Interviewer: The target is a bacterial HIT domain-containing protein, with this sequence: MSTIFSKIIAGEIPSFKIYEDDFVFAFLDIFPQQKGHTLIIPKIEIDHFSDVPPEYLNAMLSAAQKISKALQKATHCARVCAKFEGFEVPHCHFHLIPAHSIEDSNFQSVPRADDAELADLQAKIIQELSSEFSNISK

The starting design is a 71-residue minibinder: QNFDDMENYAFYMEMLYEYNRAVKDGDKDALREVYDKLKARRRLIENSTEPLAQDFVAQLDWLMEKVKPYI

How does it sit on the target?

Designer: All structures and binding effects here are computed predictions, not measurements. The binder's first helix supplies most of the interface. Its Met6, Tyr9 and Met13 lie on a nonpolar surface that includes the target's Ile4, Ile8, Ile13, Pro14, Ile30 and Phe31. Its Glu7 forms a salt bridge with the target's Arg112, and its Tyr17 hydrogen bonds to the target's Asp29. The binder's third helix and the loop residue Leu52 cover the target's N-terminal region.

Interviewer: Does D55I do anything to binding?

Designer: Yes, it is predicted to weaken it. The binder's Asp55, in the third helix, lies against the target's Lys7 and forms a salt bridge with it. With isoleucine, the complex cannot be modelled reliably. The likely problem is a greasy, branched side chain beside a charged group that favors polar company.

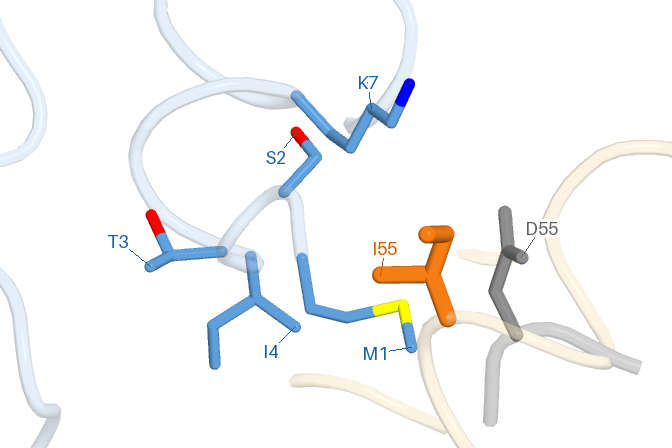
D55I near the target's Met1, Ser2 and Lys7, with the old side chain gray, the new one orange and target residues blue. These views use one predicted model apiece and draw its polar contacts as dashes; a bond that most other predictions lack is treated as absent in the text.

Interviewer: Suppose E18D were present. Would this be a poorer binder?

Designer: No, it should be about as good as before. Glu18, in the binder's first helix, hydrogen bonds to the target's Ser109, which the shorter aspartate only grazes. The bond from the binder's Tyr17 to the target's Asp29 also goes, so neither bond seems essential here. The starting design stays.

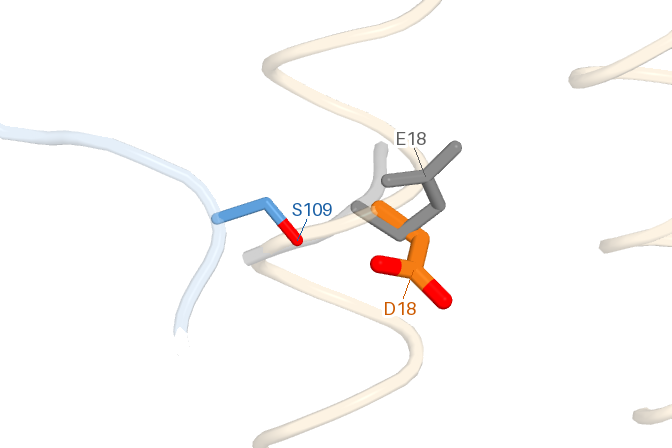
E18D beside the target's Ser109.

Interviewer: Does A10E push the affinity up or down?

Designer: Down, in the prediction. The binder's Ala10, in the first helix, rests against the target's Arg112. Glutamate might seem a natural partner for arginine, but it leaves the binder without a dependable placement. Perhaps there is room only for a small side chain.

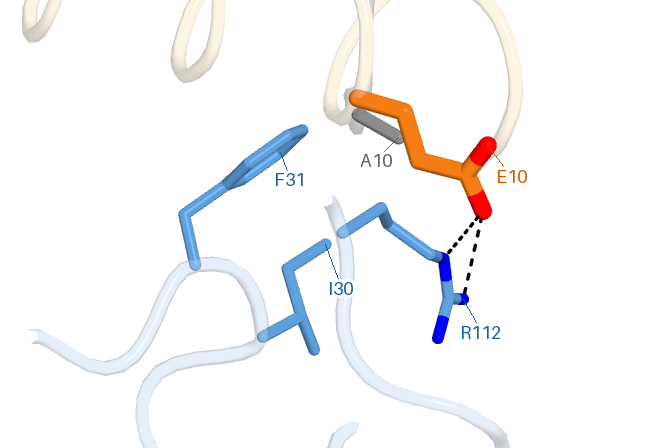
A10E among the target's Ile30, Phe31 and Arg112.

Interviewer: Would E18F affect binding at all?

Designer: Yes, the expected binding is weaker. Phenylalanine cannot make glutamate's hydrogen bond to the target's Ser109, and no convincing arrangement of the complex emerges. Since aspartate gives up that bond harmlessly, the bulky nonpolar ring is the more likely cause.

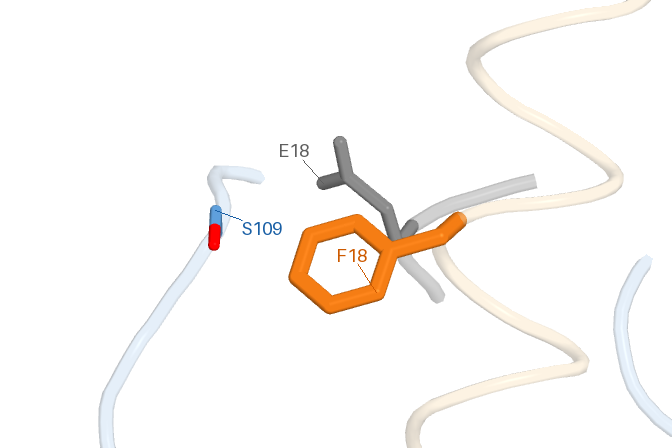
E18F next to the target's Ser109.

Interviewer: With L52Y, would we have a poorer binder?

Designer: Yes, a far poorer one by prediction. From its loop, the binder's Leu52 nestles against the target's Lys7, Glu12 and Ile13. With tyrosine, the binder's position becomes uncertain. I infer that a long, rigid ring cannot fit where leucine does, and we still keep the starting design.

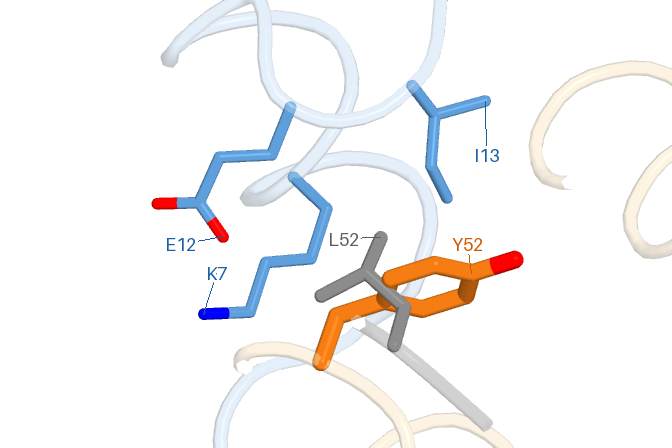
L52Y with the target's Lys7, Glu12 and Ile13.

Interviewer: Which way does M6F move the affinity?

Designer: Up, and the predicted gain is large. Met6, early in the binder's first helix, touches the target's Pro14 and Ile30. Phenylalanine keeps only Pro14, and the binder's Gln59 leaves the target's Ile4, so the contacts alone don't explain the gain. Aromatic rings often stack well on proline, which may be what helps. This becomes the best design so far, and Phe6 is carried forward.

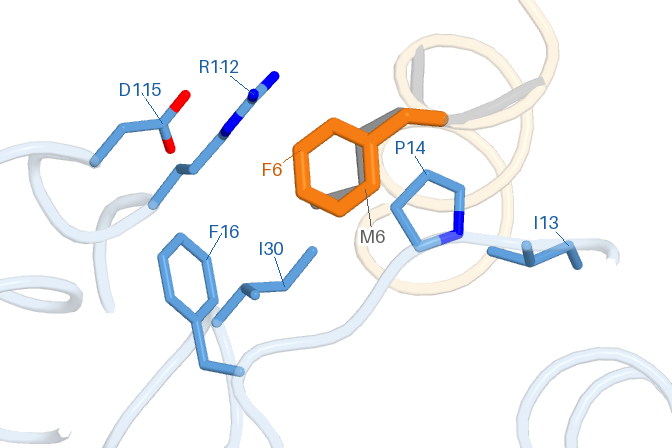
M6F near the target's Pro14, Phe16 and Ile30.

Interviewer: Does D55Q make any difference to binding?

Designer: Not really, it's predicted to be neutral. Glutamine gives up the salt bridge to the target's Lys7 but still lies against that residue, touches Met1 and hydrogen bonds to the backbone of Ser2. Those contacts may compensate, which would explain why it fares better than isoleucine. Asp55 stays.

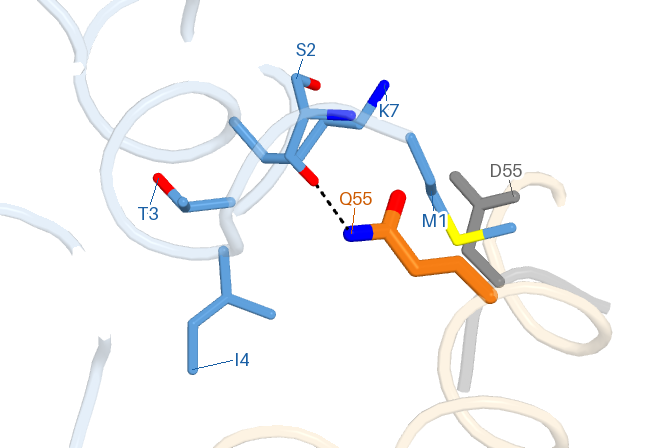
D55Q beside the target's Met1, Ser2 and Lys7.

Interviewer: Suppose we add L52W. Does the binder get worse?

Designer: Yes, it is expected to bind far more poorly. Of leucine's partners on the target, tryptophan keeps Lys7 and loses Glu12 and Ile13. Across the interface, the binder's Asn20 loses its hydrogen bond to the backbone of the target's Phe87. As with tyrosine, a large ring seems unable to settle into this spot.

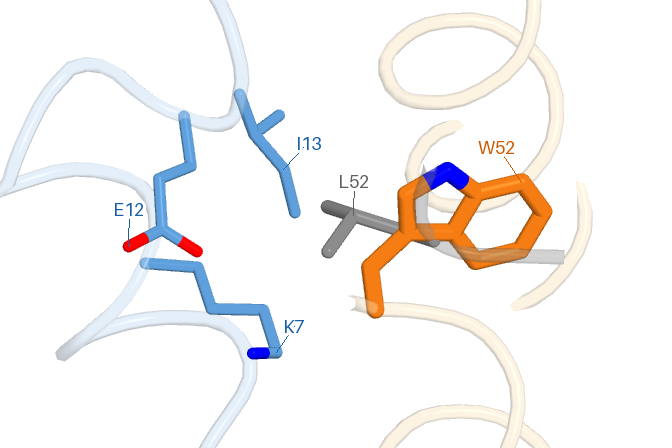
L52W with the target's Lys7, Glu12 and Ile13.

Interviewer: What is your opinion of L16A: affinity up or down?

Designer: Up, plainly, in the modelled complex. Leucine and alanine at this position in the first helix both touch the target's Glu88, but the neighbors rearrange. The binder's Tyr12 gains a hydrogen bond to the backbone of Glu88, its Met13 trades the target's Val89 for Phe5, and its Phe6 reaches the target's Ile30. Its Asn20 loses the bond to the target's Phe87. The smaller side chain probably lets the helix seat more comfortably. The best design so far now has Phe6 and Ala16.

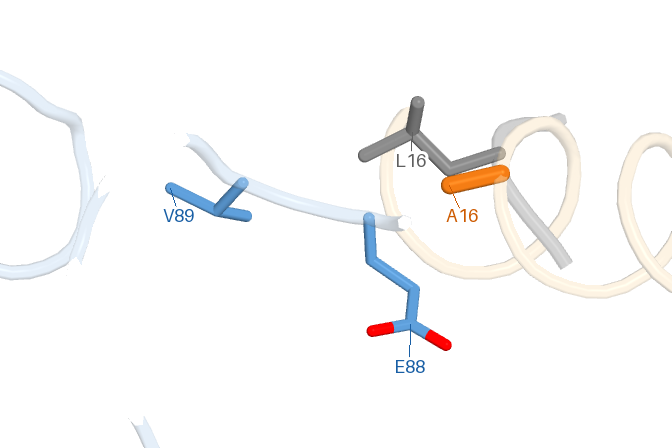
L16A next to the target's Glu88 and Val89.

Interviewer: Does A16R do anything to binding?

Designer: Yes, it greatly weakens predicted binding. Arginine still touches the target's Glu88 and adds a hydrogen bond to the backbone of Phe87. However, the binder's Met13 loses the target's Phe5, and its Asn20 and Lys24 both lose the target's Phe107. Given that alanine also beats leucine, bulk here probably disturbs the helix by more than a new bond can repay. Ala16 stays.

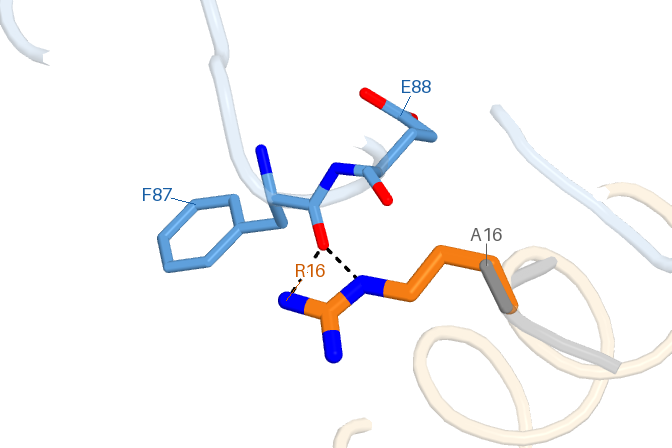
A16R near the target's Phe87 and Glu88.

Interviewer: Would F6W make for a poorer binder?

Designer: No, the prediction is about as good as before. Tryptophan keeps the target's Pro14 and Ile30 and adds Phe16. Meanwhile, the binder's Glu7 loses its salt bridge to the target's Arg112, and its Met13 leaves the target's Glu88. The gains and losses may cancel. Either ring seems to suit the site, and Phe6 remains.

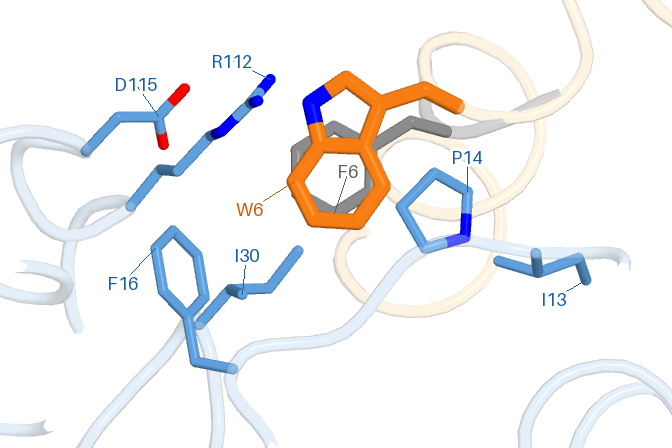
F6W among the target's Pro14, Phe16, Ile30 and Arg112.

Interviewer: Does Y9V raise or lower the affinity?

Designer: It lowers the computed affinity. Tyr9, in the binder's first helix, spans the target's Ile4, Ile8, Ile13 and Ile30, while valine reaches only Ile13. The binder's Phe6 picks up the target's Phe16, and its Gln59 bonds to the backbone of the target's Ile4, but that apparently cannot make up for leaving the nonpolar patch underfilled. We keep Tyr9.

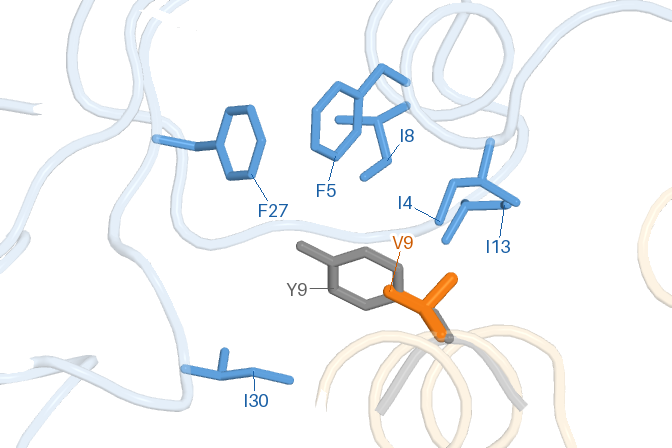
Y9V facing the target's Ile4, Ile8, Ile13 and Ile30.

Interviewer: Does D55N affect binding?

Designer: Not really, the modelled effect is neutral. Asparagine leaves the target's Lys7 altogether, touching Met1 and hydrogen bonding to the backbone of Ser2 instead. Taken with glutamine and isoleucine, this suggests that polarity matters more here than charge. Asp55 is retained.

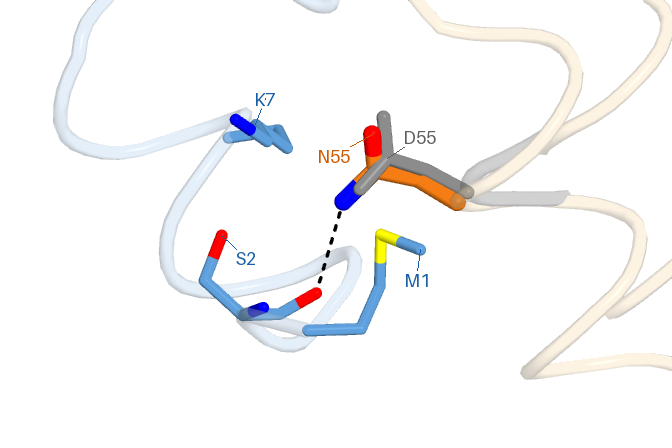
D55N near the target's Met1, Ser2 and Lys7.

Interviewer: Suppose R21K were present. Would binding suffer?

Designer: No, it is expected to be about the same. Arg21, in the binder's first helix, rests on the target's Ser109. Lysine does too, and also touches Phe107. Both are long and positively charged, so they probably do much the same job. Arg21 stays.

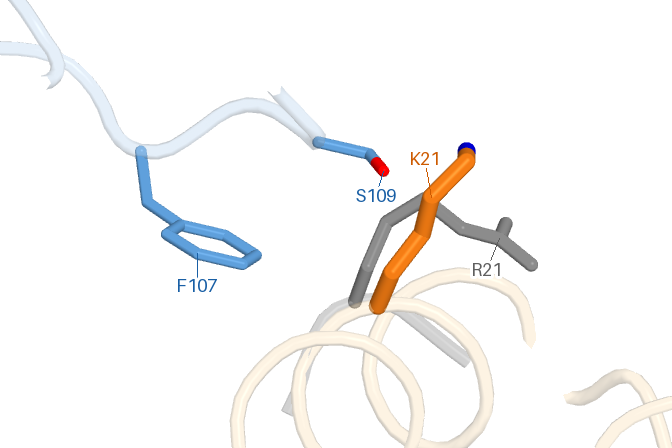
R21K beside the target's Phe107 and Ser109.

Interviewer: Does A58E push affinity up or down?

Designer: Neither direction, the predictions suggest. Ala58, in the binder's third helix, touches the target's Met1, and so does glutamate, whose charge finds no partner on the target. A chain end like Met1 is often mobile and may simply accommodate it. The change isn't kept.

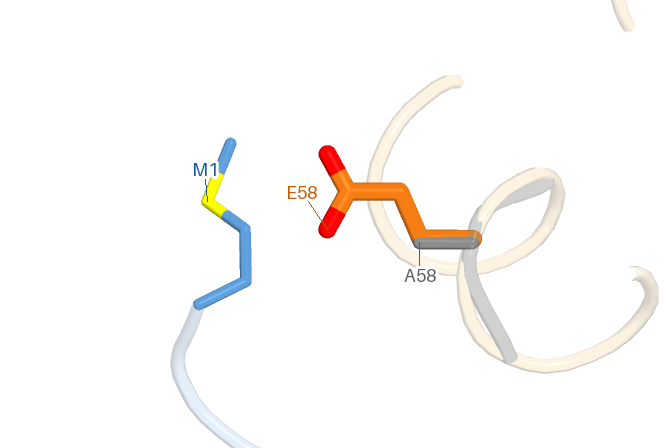
A58E next to the target's Met1.

Interviewer: Does A58Y do anything to binding?

Designer: Not really, it too is predicted to be neutral. Like alanine, tyrosine touches only the target's Met1. Small, acidic and aromatic side chains all fare alike, so this looks like a forgiving edge of the interface. Ala58 stays.

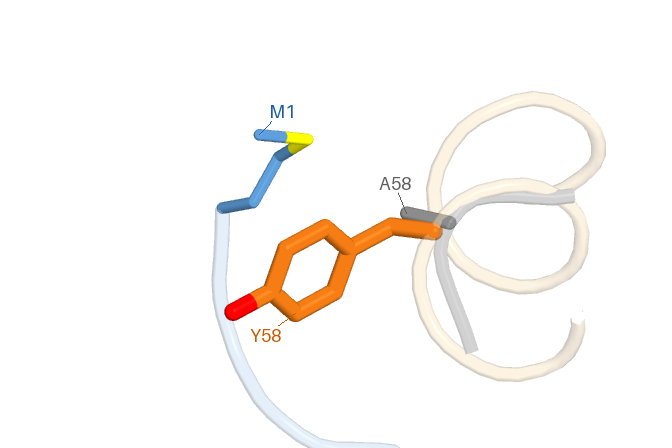
A58Y with the target's Met1.

Interviewer: Which design is best overall?

Designer: The one carrying M6F and L16A. It is predicted to bind far better than the start, and its interface is modelled with confidence. Its sequence is: QNFDDFENYAFYMEMAYEYNRAVKDGDKDALREVYDKLKARRRLIENSTEPLAQDFVAQLDWLMEKVKPYI

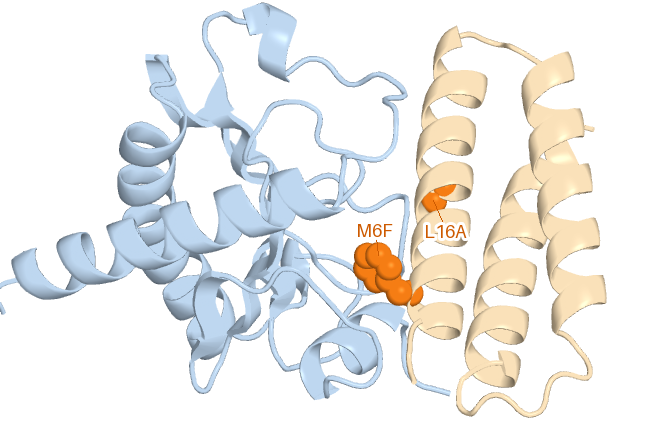
The whole final complex, with the target pale blue, the binder pale orange and the side chains changed by M6F and L16A as orange spheres.

Interviewer: So what does this target want from a binder?

Designer: The predictions favor a first helix that fills the target's nonpolar surface without crowding it. That means an aromatic ring at binder position 6, against the target's Pro14 and Ile30, and a large side chain such as tyrosine at 9, over the isoleucine cluster. Alanine is favored at 10 and 16, facing the target's Arg112 and Glu88. On the other side, they favor leucine at 52 and a polar residue at 55. The binder's Met13, Tyr17 and Phe56 also sit in the interface, but no change tests them.

The predictions are relaxed about glutamate or aspartate at 18, arginine or lysine at 21, and each residue tried at 58. They argue against large rings at 18 and 52, valine at 9 and isoleucine at 55. They also disfavor glutamate at 10 and arginine at 16, even though each faces an opposite charge on the target.